An arginine on a loop of the target lies near the middle of this site, where the starting binder meets it through both side chain and backbone. The target is a DUF1566 domain-containing protein from Pseudoalteromonas, and the design is a 71-residue minibinder.

Target sequence: MKKRLIYTAITAIALLALNEQMQNQPQPKPDVRFTKMAKSGESLKPWQGPWHCVFDRQLGLYWEVKQEDESIHQADWTYSWFDGSKGQANLGDCYFKKDRCDTQDLIQATNQEQLCGQAAWRLPTSMELNALYRPQDRAHRPLLSEDYFPRLKDGDYWTADADVSLTGFFKRLGKGAFAFNPYDWQLRELPYRNAAFVILVADAQTPTTSMQTNFTPANSVSLEQSQIKSKALALSTKN

Starting binder: MTPEEARERARRLLRELRERGEREGYRAESFMPSDDLRNYYFFARDRDGRMYWYDEEEDEFKLLSDDVEFP

That arginine is R193. Around it, mostly on loops, the target presents nonpolar side chains (L91, F169, F170, L173) and acidic ones (D93, D99, D154, D156). The binder covers this surface with its first helix, a long loop, its first strand and its C-terminal tail. All structures and outcomes here are computed rather than measured, so even a believable effect on binding remains a prediction. Each variant is compared with the parent, meaning the best design up to that point.

M32->N changes a residue in the binder's long loop that rests against the target's F170, L173, P191, R193 and N194. The substitution is predicted to destabilize the complex severely. No reliable pose emerges, so the asparagine's contacts are unknown. A short, polar amide is probably a poor replacement for a flexible, nonpolar chain in this largely hydrophobic patch.

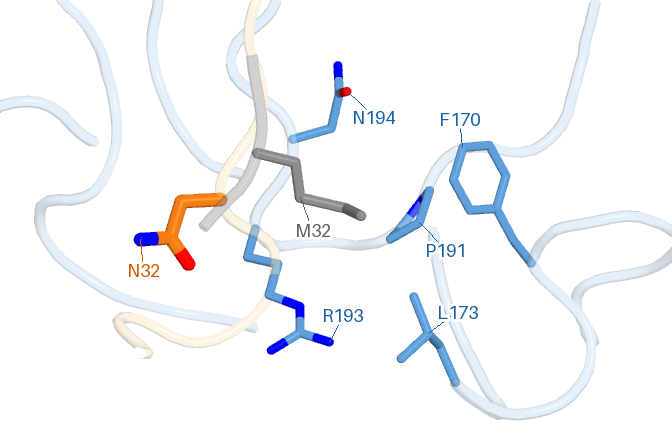
M32->N laid onto the parent's pose near target F170, L173, P191, R193 and N194, with the old side chain gray, the new one orange and the target's residues blue. In every panel, a dashed line is a polar contact in that particular model; the text goes by what most predictions agree on, which may be fewer bonds.

Further along the same loop, L37->I alters a leucine that leans on the target's L91. This variant comes out behind in the prediction. Isoleucine only grazes L91, the pose shifts, and binder F70 loses its backbone hydrogen bond with target F169. Branching nearer the backbone may keep the side chain from meeting L91 as leucine does.

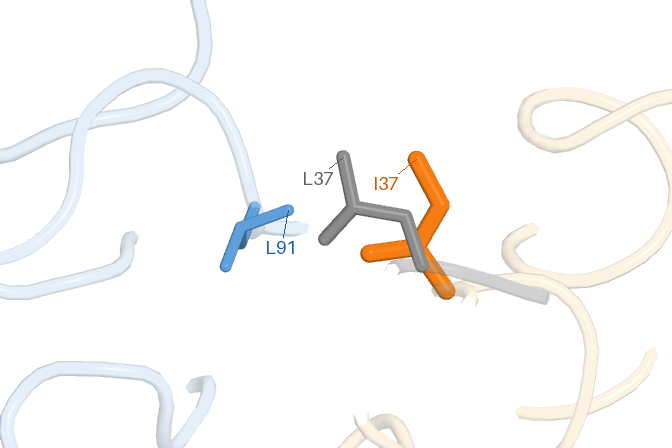
L37->I beside target L91.

F31->W enlarges a loop aromatic that lies against the target's D93 and A195 and shares a backbone hydrogen bond with A195. It is predicted to strengthen binding, and the variant becomes the parent. Tryptophan keeps that backbone bond, covers G92 as well as D93 and A195, and adds a hydrogen bond to the backbone of L91, although binder P33 no longer packs against R193. The gain plausibly comes from the broader ring and its NH donor, which phenylalanine lacks.

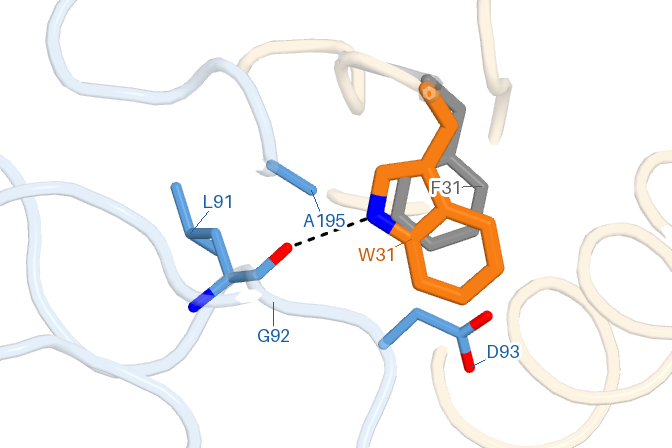
F31->W with target L91, G92, D93 and A195.

In the binder's tail, S65->T adds a methyl group to a residue with no consistent target contact. The prediction puts this variant ahead, and T65 is carried forward alongside W31. Threonine itself just brushes target F169, but its surroundings rearrange. Binder F70 now meets F170, and the backbones of F70 and P71 hydrogen-bond to R193. Meanwhile binder F43 and V68 ease away from F169, and D35 loses its salt bridge to R193. The benefit may be indirect, through a reseating of the tail.

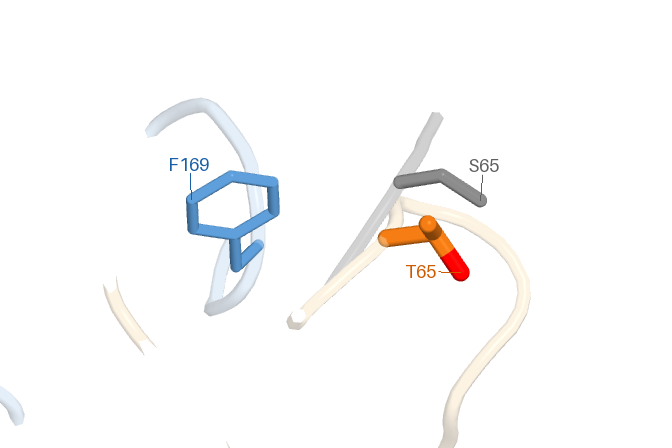
S65->T beside target F169.

A28->D places a carboxylate in the long loop, where alanine has no lasting contact with the target. The substitution is predicted to be highly damaging. The aspartate sits close to the target's D156 and the pose moves, costing the contacts of binder R7 with N90, E29 with F197 and S30 with the A195 backbone. Charge repulsion is the likely cause, so even a position that touches nothing can be constrained by nearby charge.

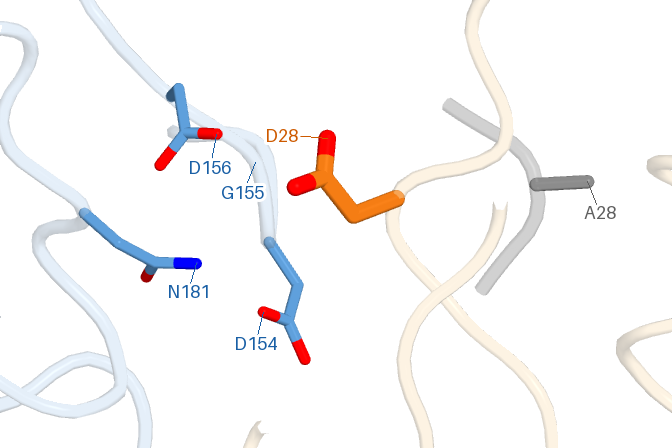
A28->D, with the old binder laid onto the new pose, near target D154, G155, D156 and N181.

P33->V replaces a loop proline that contacts the target's L91 and hydrogen-bonds through its backbone to R193. The variant scores below the parent. Valine preserves both interactions, but binder L37 comes off L91, while D35 regains its salt bridge to R193. Proline's ring may hold the loop in a shape that lets its neighbors reach the target.

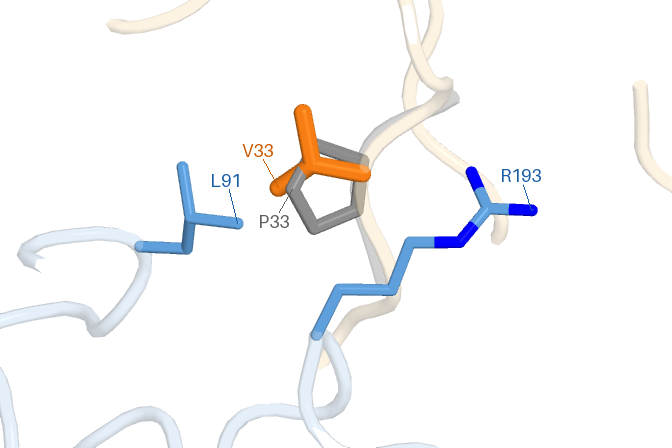
P33->V with target L91 and R193.

On the first helix, R11->Y exchanges an arginine that forms salt bridges with the target's D93 and D99, hydrogen-bonds to the C94 backbone and lies against Y95. The change is predicted to be tolerated, with no clear gain or loss, and the parent keeps R11. Tyrosine stays against Y95 and hydrogen-bonds to it, while binder R15 and R18 take up salt bridges with D93. Those nearby arginines may make up for the missing charge.

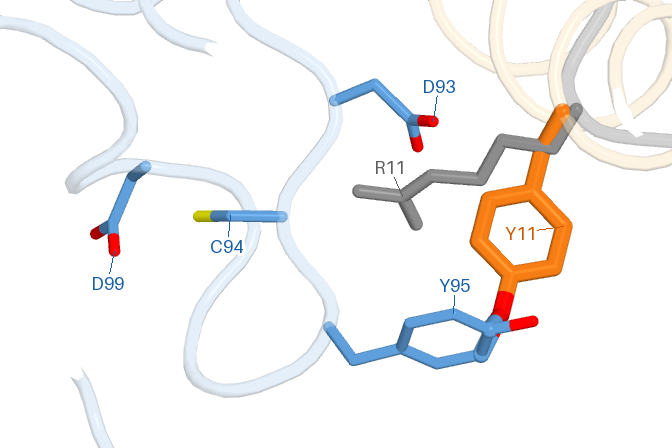
R11->Y with target D93, C94, Y95 and D99.

R11->D reverses the charge of the same arginine, the partner of target D93 and D99. Binding is predicted to weaken sharply. Aspartate makes none of the arginine's contacts and puts a negative charge near D93, and binder E29 also leaves F197. Turning an attraction into a repulsion probably explains why this costs so much more than a neutral tyrosine.

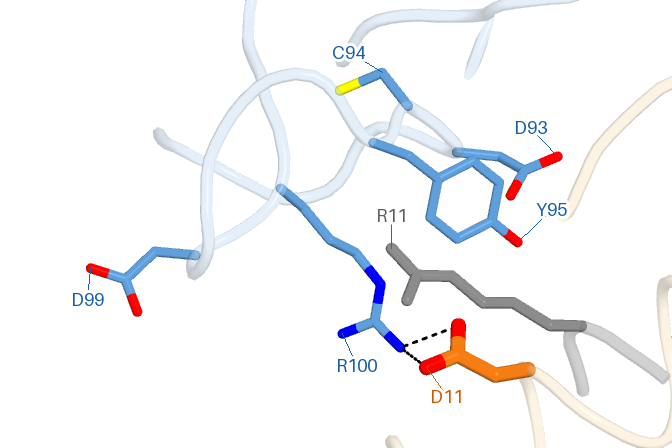
R11->D with target D93, C94, Y95, D99 and R100.

E29->V removes a charge from the long loop, at a glutamate that rests on the target's F197. The result is a variant that falls behind in the prediction. Valine finds no stable contact, and hydrogen bonds are lost from binder S30 to A195 and from the P33 and F70 backbones to R193. Salt bridges from binder R27 to D184 and D35 to R193 appear, as does packing of F43 on F169, but they evidently do not compensate. Glutamate's reach may matter here more than its charge.

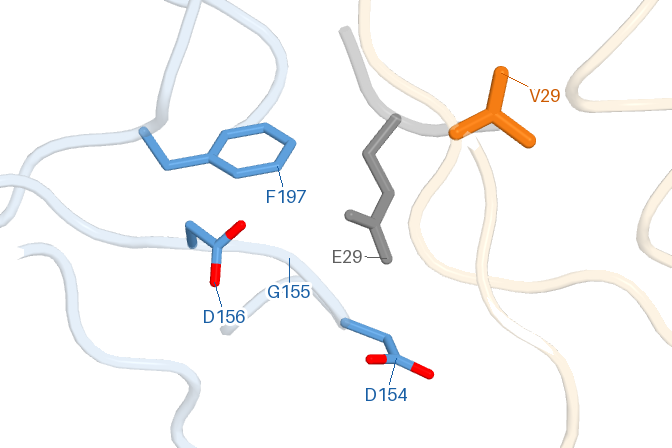
E29->V with target D154, G155, D156 and F197.

W31->S trims away the ring that covers the target's G92 and D93 and hydrogen-bonds to the L91 backbone. This is predicted to destabilize the complex greatly. Serine makes only glancing contact with N194 and A195, and the backbone bond with A195 is gone. Binder R7 and R11 also lose their hydrogen bonds to the N90 and C94 backbones, which suggests that the large ring helps seat the neighboring helix.

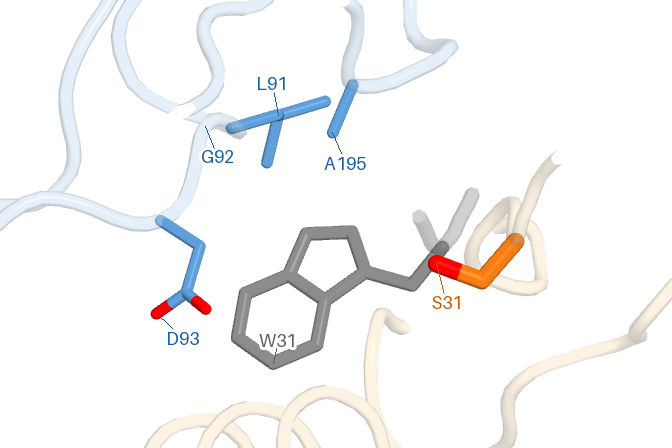
W31->S with target L91, G92, D93 and A195.

V68->L lengthens a tail residue that is only just in touch with the target's F169. The variant scores about level with the parent and is not carried forward. Leucine does pack against F169, and binder D35 gains salt bridges to R172 and R193. However, binder E69 loses its salt bridge to R172, and F70 and P71 lose their backbone bonds to R193. The gains and losses appear to cancel.

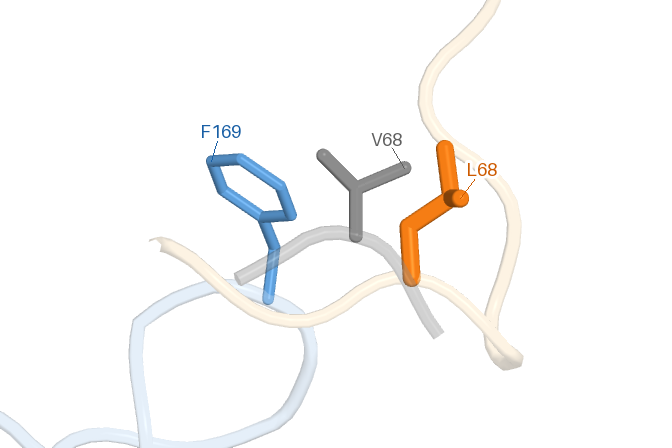
V68->L beside target F169.

R11->E puts a longer acid in place of the helix arginine that pairs with target D93 and D99 and touches C94 and Y95. It is predicted to weaken binding, though by less than aspartate. Glutamate likewise sits near D93, and binder S30 loses its hydrogen bond to A195. The penalty may be softened by the longer chain's freedom to turn away, or by a new salt bridge from binder R18 to D93.

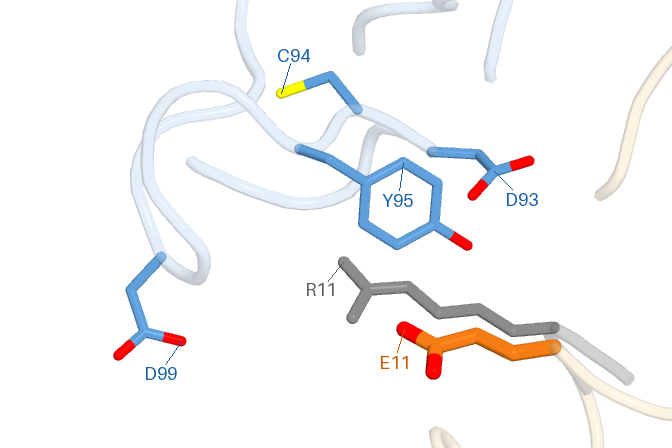
R11->E with target D93, C94, Y95 and D99.

One helical turn earlier, R7->K swaps one basic residue for another where arginine hydrogen-bonds to the backbone of the target's N90 and G92. The substitution is predicted to be advantageous, and K7 joins W31 and T65 in the parent. Lysine gives up those bonds for a salt bridge with D99. Further away, binder G25 and R27 engage target Y183, and R45 pairs with D184. Lysine's compact charge may suit D99 better, though the distant contacts could share in the gain.

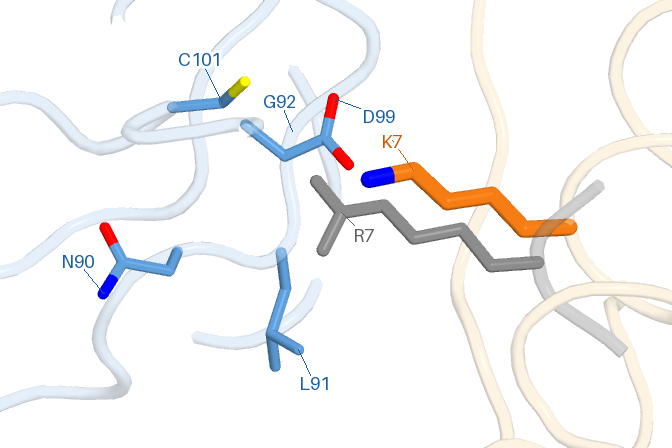
R7->K with target N90, L91, G92, D99 and C101.

L37->Q puts a polar amide where the binder's leucine meets the target's L91. This variant scores below its parent. Glutamine still lies against L91, but binder G25 and R27 let go of Y183 and E29 leaves G155, while R27 gains a hydrogen bond to the D154 backbone. Together with the isoleucine result, this suggests that both the shape and the nonpolar character of leucine matter.

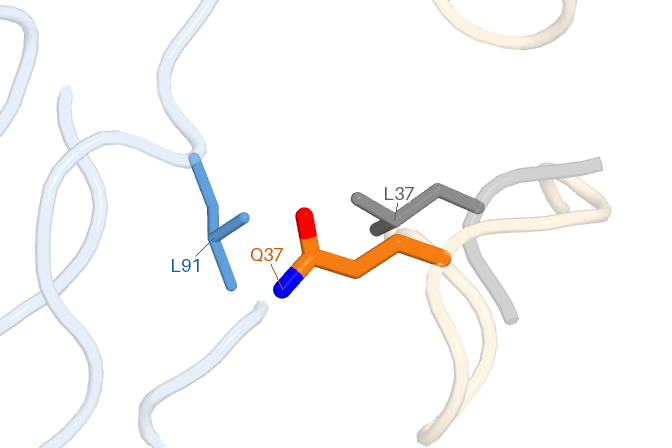
L37->Q beside target L91.

P33->A puts a methyl side chain in place of the proline that meets target L91 and bonds through its backbone to R193. The prediction leaves it far behind the parent. Alanine retains both contacts, so these do not explain the drop. Elsewhere, binder G25 and R27 lose Y183, and E29 leaves F197 and comes near the like-charged D154. As with valine, the loop probably suffers without proline's rigidity, and alanine offers less bulk to make up for it.

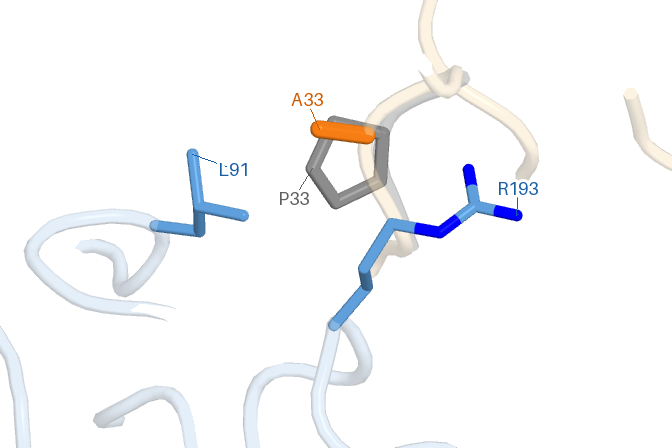
P33->A with target L91 and R193.

W31->M offers a flexible, nonpolar chain in place of the ring that spans target G92 and D93 and donates a hydrogen bond to L91. Predicted binding weakens greatly. Methionine keeps the D93 contact and the backbone bond with A195, but neither covers G92 nor bonds to L91. Binder K7 and R11 both lose their salt bridges to D99. Hydrophobicity alone seems insufficient at a position that prefers a broad, flat ring.

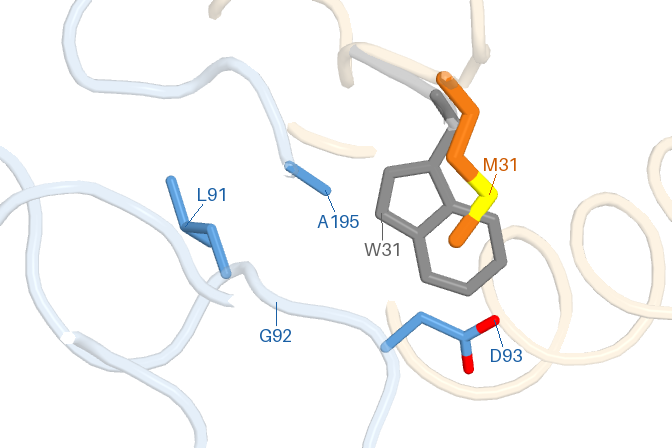
W31->M with target L91, G92, D93 and A195.

S30->T adds a methyl group to a loop serine that sits against the target's A195 and hydrogen-bonds to its backbone. The variant is predicted to destabilize the complex. Threonine makes the same interactions, and the contacts offer no explanation for the decline.

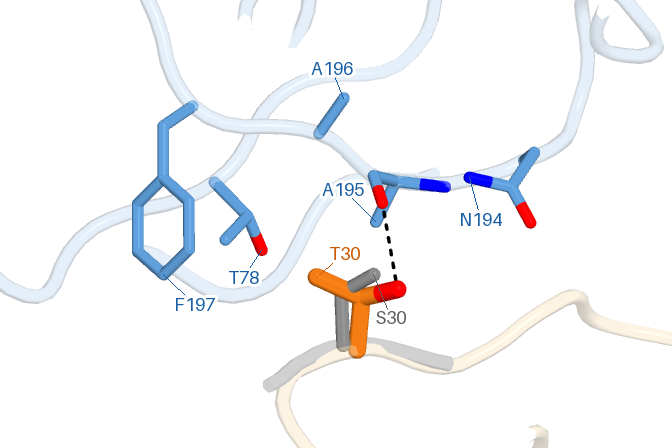
S30->T with target T78, N194, A195, A196 and F197.

The best design overall is F31->W + S65->T + R7->K. It scores far above the starting binder, and its interface is predicted with confidence.

Final binder: MTPEEAKERARRLLRELRERGEREGYRAESWMPSDDLRNYYFFARDRDGRMYWYDEEEDEFKLLTDDVEFP

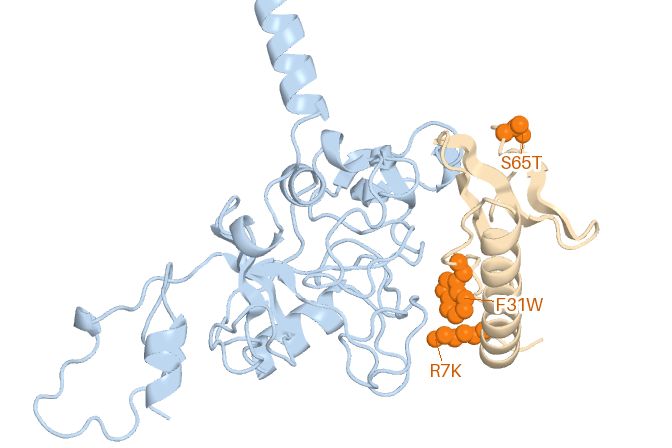
The whole final complex, with the target pale blue, the binder pale orange and the side chains that differ from the start as orange spheres.

The predictions favor a binder whose long loop carries the center of the interface. Position 31 does best with tryptophan, covering the target's G92 and D93 and hydrogen-bonding to the L91 backbone. Position 32 appears to need a long, nonpolar side chain against L173, P191 and R193. Proline at 33 and leucine at 37 suit target L91, while serine at 30 and glutamate at 29 are preferred beside A195 and F197.

On the first helix, the predictions favor positive charge facing the target's D93 and D99, with lysine at 7 and arginine at 11, although tyrosine is tolerated at 11. In the tail, threonine at 65 is preferred to serine, while a larger side chain at 68 brings no net benefit. The changes to avoid are acids at binder positions 11 and 28, which face the target's own aspartates, a small or nonaromatic residue at 31, a short polar one at 32, and loss of the proline at 33.